Engineer: The target is a SET domain-containing protein from Glomeromycetes: MAEKIEENRKFIIEDISNGLERFPVSLIYDEIKEFEELRNIFYKYVNNCVTLPGKTSDSYYDGCNCKDDCESEDCGCKSTHGFFYISRGLNPAFLQSTSILPNISVYECNSNCSCSSVKCPNRLTQHGVSLPLQIFKSNSGCGWGVRSHTRKIRKGEFVCEYAGEIIKTDEAKRRWITAKEKNEDNYILCLKEHVKDRILRTNIDPTHIGNVGRFINHSCDSNLQIFLTRINSLIPTAALFAKRDIEINEELSFDYAGGMNDNNDNIQEININAERKKCLCGSQYCKKFLPFDQSL

The starting design is a 74-residue minibinder: MAVLRVRVSFDPNDSTGDDGQFIEDEVDEGFDQNNEELFQEIISELLEDDDGVYYINIYFVLDGKEKLVLRWEK

Folding the sequences together gives this model.
């Protein structure tokens, strides 16, 4: 009979992104079986969403002609779409708004822009994970979780995208039905954007192909919120920003049914349809069950 | 629920845009597929920020079945 040889020993994979992210995404676990089970389901790390194969232009959106780091207010992207970031040095940026996230999509400089891909202050979420992150076995009983094991995260700071396969709505329904029939968790994030009288829908499935965002658990009183950015594509980036200061080793979370404005017409809605499973977040504001959305 | 699937092509040789970018708008299953006012609004919004679009195809999609309801060409 094999026995647990070193009860305080943990296994560490230093970077499951294998260099795709600019900062390592480590994975810490107690048993080889846990990792093997994960790899049978999640087998490809991507740092951005994957769409159907096809020819792409450099960007759907027109670019600016700035020769510098877009320092001027004359920047075409800023003047057309606004500018919502505050820089606190070379790389980190925050939302300017006194509210954590605006109700509309933020447009970053794109591949048609002449500005620096690394220095431009209107290029934030396109760079991927913004600090070292660690995937670990969550004490919440929900499986895996994500934390910053190296430093605090400040309110307004960008953390990571929720990236995966961009899929058509009919495919999302088929995958959800299949997962339900097999009593498997659903990871498909459904974004709804209310634009005038229309509801734009985007489905992101990170189940097998995704990024670190896939491992972030739900909380009714979450420390992250999804905010939409657009860069090269009509399809938005689901970007996770800190709603408040987050301590070292504090588990990251977002509200799987979060919206920008729960009391009025929501301009942006998100949902991971978890079908009435018990919520284990422990928050005083807990709704007792994970979100459920019958629209799928 | 049904969707309008809007495919955008930036390639003058790819009129269907099957491999291009798409967006989806939620609509009722009984949606009036002759709602030309809505289709022109969608097209206007897509062209507002981009001179590079060659084709826009709008499909009504119900139960996984696509039906082309409008094609716009540059």
């Amino acid at each position: 009979m094999a026995e647990k040889i070193e009860e305080n020993r943990k296994f560490i994979i230093e970077d499951i992104s294998n260099g795709l992210e600019r900062f390592p995404v480590s994975l810490i676990y107690d048993e080889i079986k846990e990792f093997e089970e994960l790899r049978n389901i999640f087998y490809k790390y991507v740092n951005n969403c994957v769409t159907l194969p096809g020819k792409t232009s450099d960007s759907y959106y027109d670019g600016c002609n700035c020769k510098d780091d877009c320092e001027s207010e004359d920047c075409g992207c800023k003047s057309t779409h606004g500018f919502f970031y505050i820089s606190r040095g070379l790389n980190p940026a925050f939302l300017q708004s006194t509210s954590i996230l605006p109700n509309i999509s933020v447009y970053e400089c794109n591949s048609n822009c002449s500005c620096s891909s690394v220095k431009c202050p209107n290029r934030l979420t396109q760079h991927g994970v913004s600090l070292p992150l660690q995937i670990f076995k969550s004490n919440s009983g929900c499986g895996w979780g994500v934390r910053s094991h190296t430093r605090k995260i400040r309110k307004g700071e960008f953390v990571c995208e929720y990236a995966g396969e961009i899929i058509k709505t009919d495919e999302a329904k088929r995958r959800w039905i299949t997962a339900k029939e097999k009593n498997e968790d659903n990871y498909i994030l459904c974004l709804k954007e209310h634009v005038k009288d229309r509801i734009l829908r985007t489905n992101i499935d990170p189940t097998h192909i995704g990024n670190v965002g896939r491992f972030i658990n739900h909380s009714c009183d979450s420390n992250l919120q999804i905010f939409l950015t657009r860069i090269n594509s009509l399809i938005p980036t689901a970007a996770l920003f800190a709603k408040r200061d987050i301590e070292i080793n504090e588990e990251l979370s977002f509200d799987y049914a979060g919206g920008m404005n729960d009391n009025n017409d929501n301009i942006q809605e998100i949902n991971i349809n978890a079908e009435r499973k018990k919520c284990l977040c422990g928050s005083q504001y807990c709704k007792k069950f994970l979100p459920f959305d019958q629209s799928l | 629920m049904a969707v309008l699937r809007v495919r955008v092509s930036f390639d003058p040789n790819d009129s269907t845009g099957d491999d291009g970018q798409f967006i989806e708008d939620e609509v009722d299953e009984g949606f009036d597929q002759n709602n030309e006012e809505l289709f022109q609004e969608i097209i206007s919004e897509l062209l507002e920020d981009d001179d590079g679009v060659y084709y826009i195809n709008i499909y009504f999609v119900l139960d996984g079945k696509e039906k082309l309801v409008l094609r716009w060409e540059k």

Where do they meet?

Analyst: Binder strand 2 pairs with the target strand carrying I199 and R201, near the target's basic K168, K192 and R198. Binder helix 1 and nearby loops meet target K196, L234 and Y60. All structures and binding outcomes here are computed, not measured.

Engineer: Does the D50->S candidate hold the target more tightly?

Analyst: Yes, it is predicted to. The binder's loop aspartate sits near target D62, another acid. Serine still rests against target Y60 and adds a hydrogen bond to its backbone, probably also easing repulsion. The replacement carries forward.

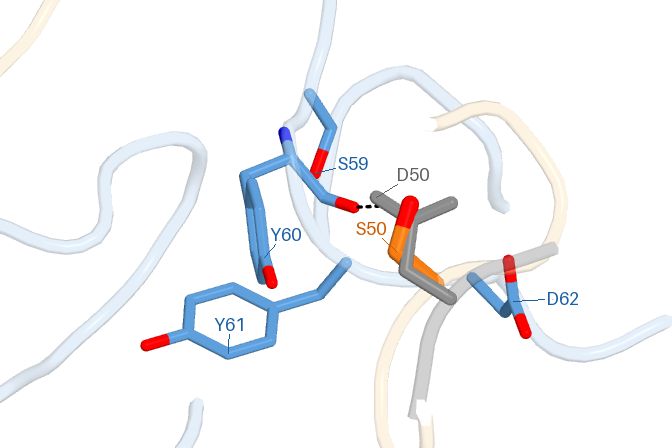
D50->S beside target S59, Y60, Y61 and D62, with the old side chain gray, the new one orange and target residues blue. Dashes in these pictures mark polar contacts in a single prediction; the text follows the consensus of the predictions, so the two can differ.

Engineer: What would you expect V3->H to do to binding?

Analyst: Probably weaken it. Both side chains touch target T169 from strand 1, so the contacts don't explain the predicted loss. Valine stays.

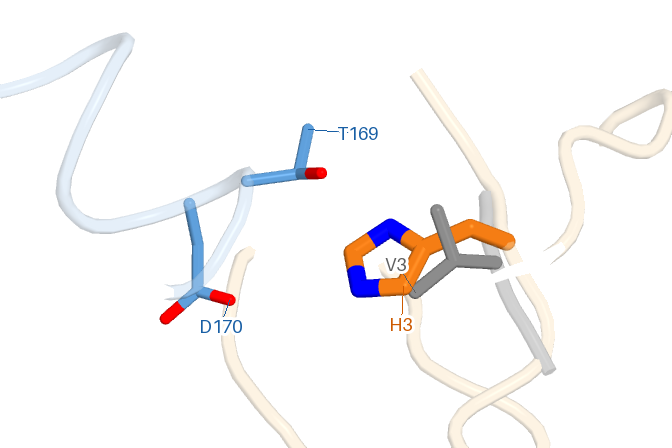
V3->H near target T169 and D170.

Engineer: If I introduce V3->L with L46->Y, does binding go down?

Analyst: Yes, predicted binding drops. Binder L3 still meets target T169. On helix 1, binder Y46 retains target L234 and a backbone hydrogen bond to target Y60, but stops nestling against Y60. The bulkier ring may fit poorly, though either replacement could be responsible. Neither is kept.

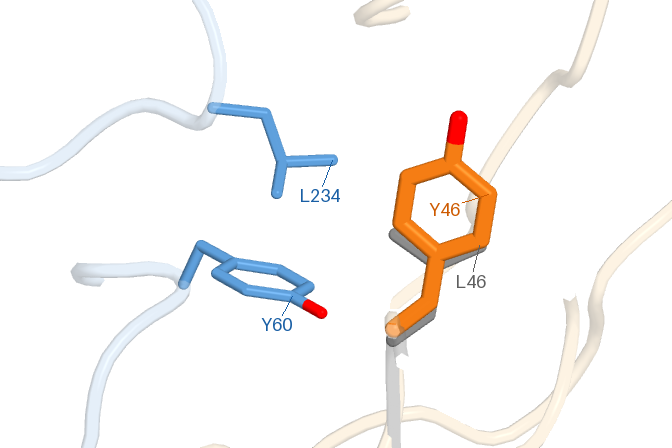
L46->Y with target Y60 and L234.

Engineer: Before I order F10->L, does it hurt binding?

Analyst: No, it is predicted to be essentially neutral. Leucine lies against target Y60 as phenylalanine does, suggesting this loop position needs no aromatic ring. The best design so far stands.

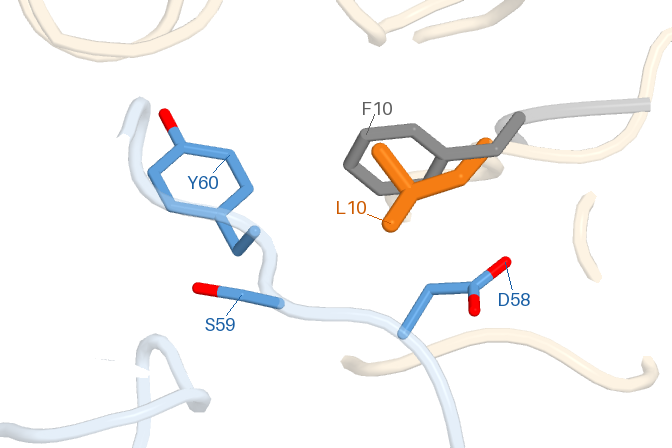
F10->L beside target D58, S59 and Y60.

Engineer: What happens to affinity with E26->M and E45->Y?

Analyst: Computed affinity falls sharply. Binder position 26, in strand 2, loses salt bridges to target K192 and R201 and backbone pairing with I199; methionine only touches target T169 and R201. Position 45, in helix 1, trades salt bridges to target K196 and R198 for contact with V195 and L200. Nonpolar contact seems a poor substitute for these charge pairs, though each replacement's share is unknown. Both are dropped.

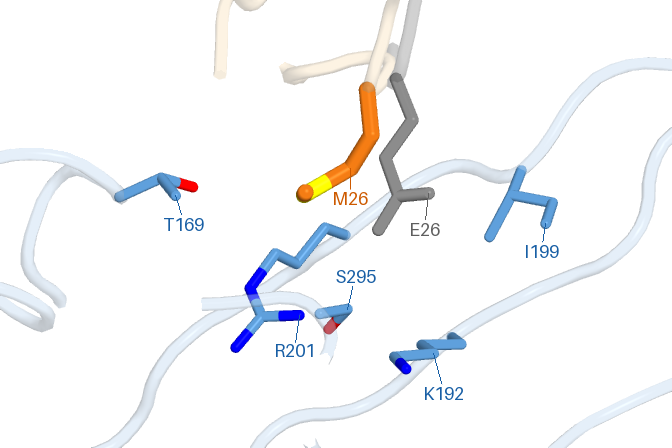
E26->M with target T169, K192, I199, R201 and S295.

Engineer: Does E24->Y tighten the grip?

Analyst: Seemingly not; the modelled grip loosens greatly. In strand 2, binder E24 lies against target K168, hydrogen-bonds to T169 and its backbone, and pairs backbones with R201. The tyrosine candidate has no reliable placement, so its contacts are unknown. Glutamate stays.

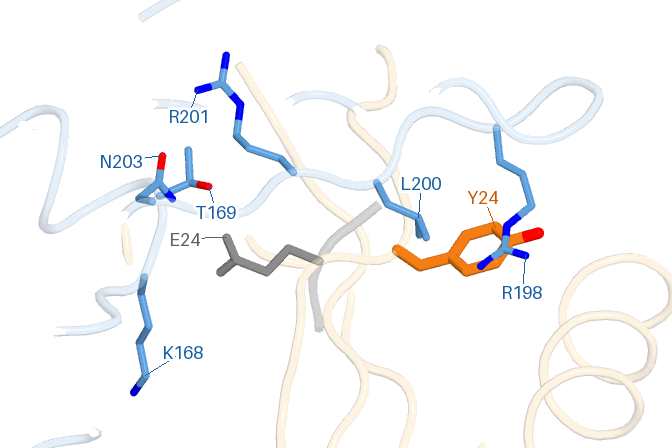
E24->Y overlaid on the earlier design's pose, near target K168, T169 and R201.

Engineer: What should E26->V do to binding strength?

Analyst: Weaken it severely, by prediction. The complex is too uncertain to describe, but valine cannot form glutamate's salt bridges with target K192 and R201, which plausibly explains the loss. Binder E26 stays.

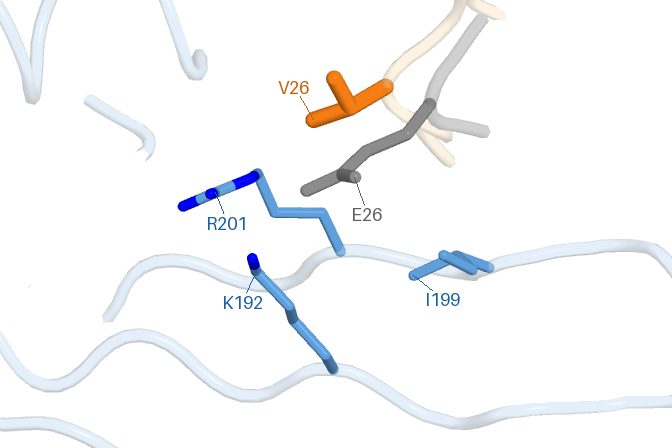
E26->V overlaid on the earlier design's pose, near target K192, I199 and R201.

Engineer: So with E24->F, does binding go down?

Analyst: Yes, predicted binding drops steeply, with no trustworthy bound arrangement. Like tyrosine, phenylalanine is bulky and probably cannot replace glutamate's hydrogen bonds to target T169. Binder E24 stays, despite having the target's acidic D170 nearby.

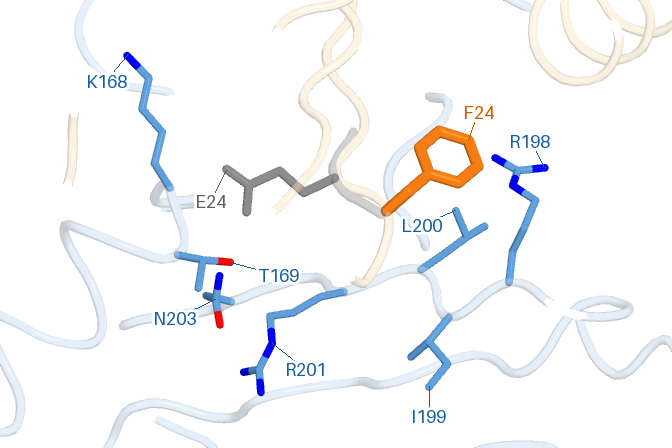
E24->F overlaid on the earlier design's pose, near target K168, T169 and R201.

Engineer: Before I23->V goes on the order sheet, does it hurt?

Analyst: No, expected binding is about the same. The smaller branched side chain still reaches target L234 from strand 2, which seems sufficient. Isoleucine remains.

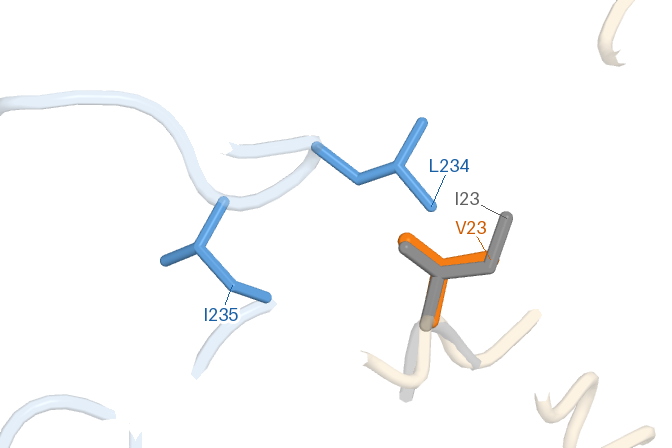
I23->V beside target L234 and I235.

Engineer: What happens to affinity with D19->T?

Analyst: Predicted affinity holds steady. Either loop residue only grazes target K55, so little seems at stake. Aspartate remains.

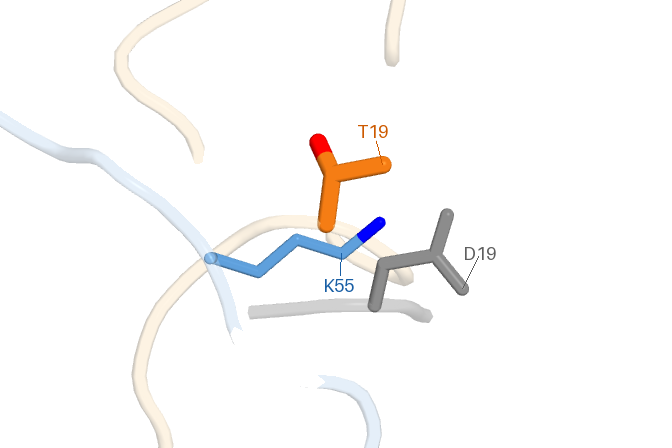
D19->T near target K55.

Engineer: Does the D51->T candidate hold on more tightly?

Analyst: Yes, as modelled. Binder D51, in a loop, hydrogen-bonds to target D62 through its backbone but brings two negative charges together. Threonine keeps that bond, adds another to D62 and removes the charge, which likely explains the gain. This becomes the best design so far.

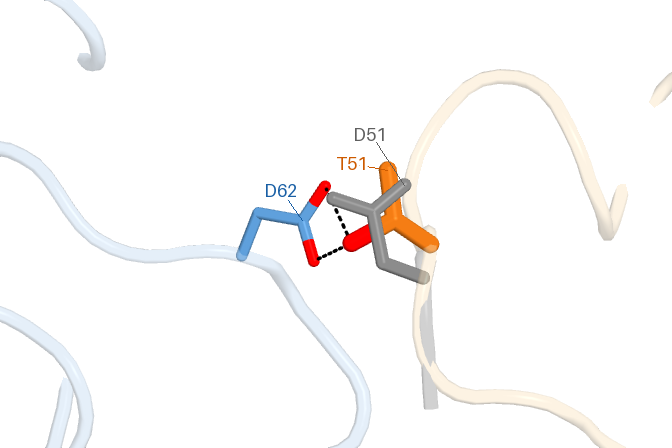
D51->T beside target D62.

Engineer: What would you expect from D49->Y with T51->H?

Analyst: Little change in predicted binding. On helix 1, binder Y49 keeps contact with target Y61 and backbone pairing with D62, and also reaches T80 and H81. Histidine preserves threonine's bonds to target D62. Elsewhere, binder V8 loses target L234 and binder E41 loses its salt bridge to target K196, perhaps offsetting the additions. Neither replacement is kept.

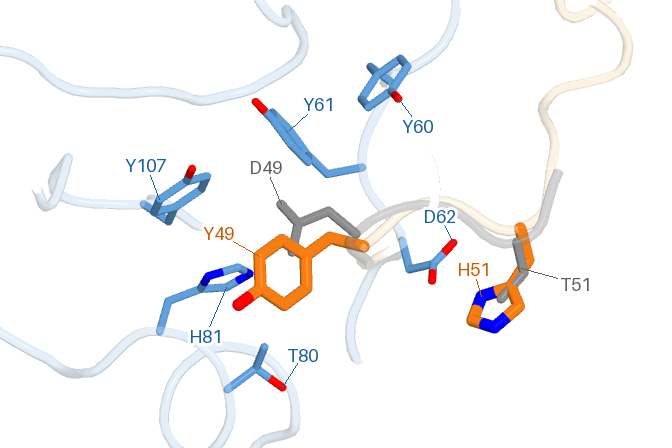
D49->Y and T51->H with target Y61, D62, T80 and H81.

Engineer: If I combine F10->L and D25->I, does binding go down?

Analyst: No, it is predicted to go up. Binder L10 maintains contact with target Y60. In strand 2, isoleucine gives up aspartate's salt bridge to target R198 and lies against R198 and L200, whose hydrocarbon portions may suit it. The neutral result for F10->L on an earlier design points toward D25->I, but no candidate carries that replacement alone. Both carry forward.

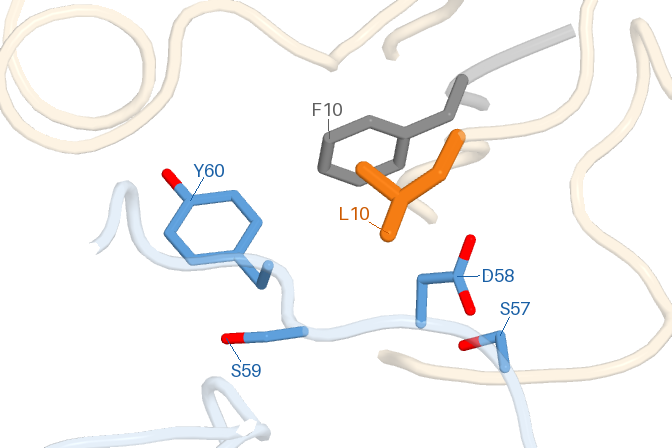
F10->L beside target S57, D58, S59 and Y60.

Engineer: Before I order E66->Q, does binding suffer?

Analyst: No, the prediction is essentially neutral. Binder E66, in strand 4, merely brushes target K168, and glutamine makes no consistent contact. It is not adopted.

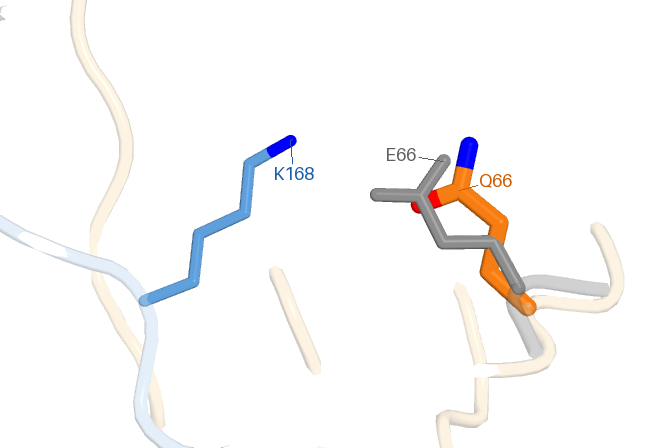
E66->Q near target K168.

Engineer: What does D49->G do to affinity?

Analyst: Computed affinity holds steady. Aspartate's contact with target Y61 and backbone pairing with D62 fade to a light touch with glycine, so they appear dispensable. Aspartate remains.

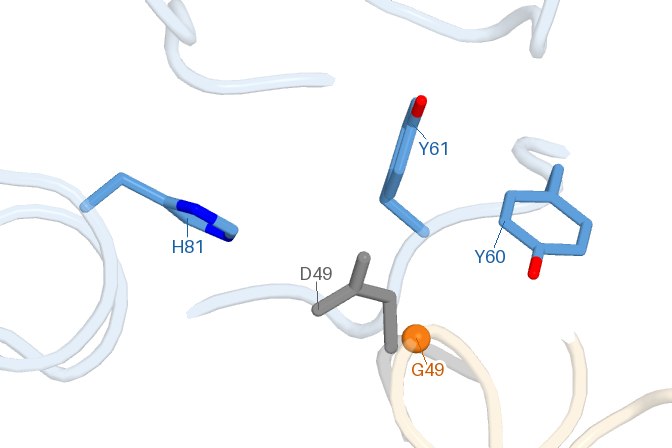
D49->G near target Y60, Y61 and H81.

Engineer: Does G52->K give a tighter hold?

Analyst: Seemingly not; the predicted grip stays similar. The loop glycine skims target D62, while lysine reaches target N112 without evident benefit. Glycine remains.

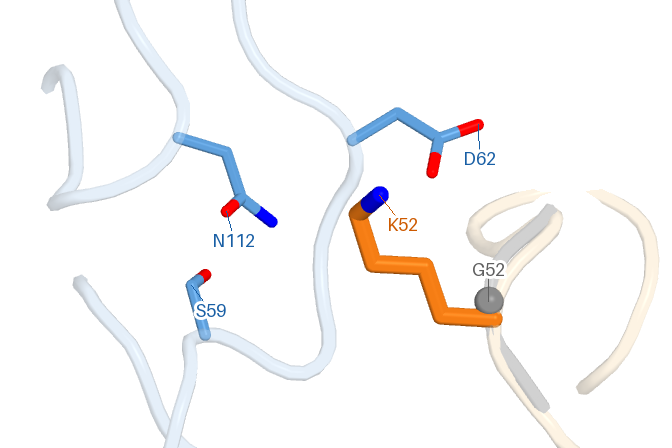
G52->K with target S59, D62 and N112.

Engineer: What would you expect from D49->G and G52->K together?

Analyst: Probably nothing; modelled binding is about the same. Binder G49 again only grazes target Y60, Y61 and D62, and binder K52 meets target N112, matching the single replacements. The best design so far stands.

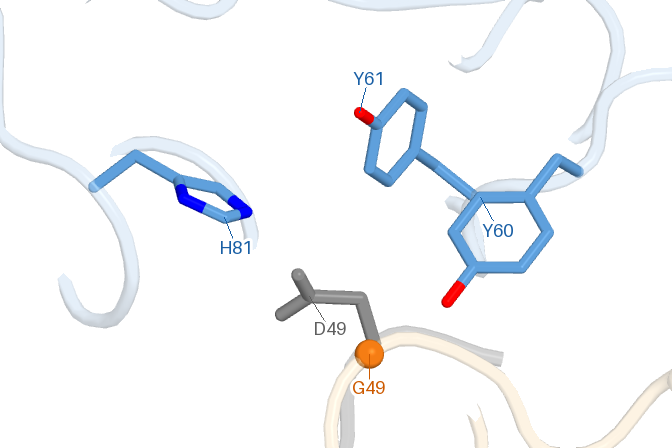
D49->G beside target Y60, Y61 and H81.

Engineer: Which candidate is best overall?

Analyst: The one carrying F10->L, D25->I, D50->S and D51->T: MAVLRVRVSLDPNDSTGDDGQFIEIEVDEGFDQNNEELFQEIISELLEDSTGVYYINIYFVLDGKEKLVLRWEK

It is predicted to bind far better than the start, with a confidently modelled interface.

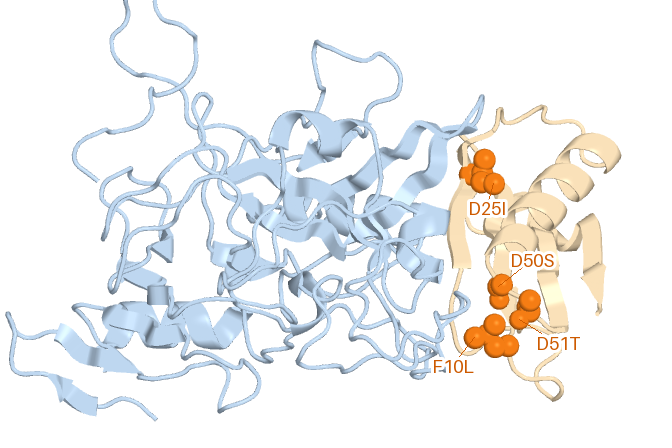
The final complex, with the target pale blue, the binder pale orange and side chains that differ from the start as orange spheres.

Engineer: What does this target want from a binder?

Analyst: The predictions favor a paired strand with glutamate at binder positions 24 and 26, the first hydrogen-bonding to target T169, the second bridging to target K192 and R201. Between them, isoleucine fits against target R198 and L200. The favored design also sets binder E41 and E45 against target K196 and R198, and covers target Y60 and L234 with nonpolar residues at binder positions 8, 10, 23 and 46.

Near target Y60 and D62, the predictions prefer uncharged hydrogen-bonding side chains at binder positions 50 and 51. Binder positions 19, 49, 52 and 66 tolerate the replacements tried. The predictions argue against acids at 50 and 51, histidine at 3, V3->L combined with L46->Y, and above all aromatic rings at 24 or giving up the glutamate at 26.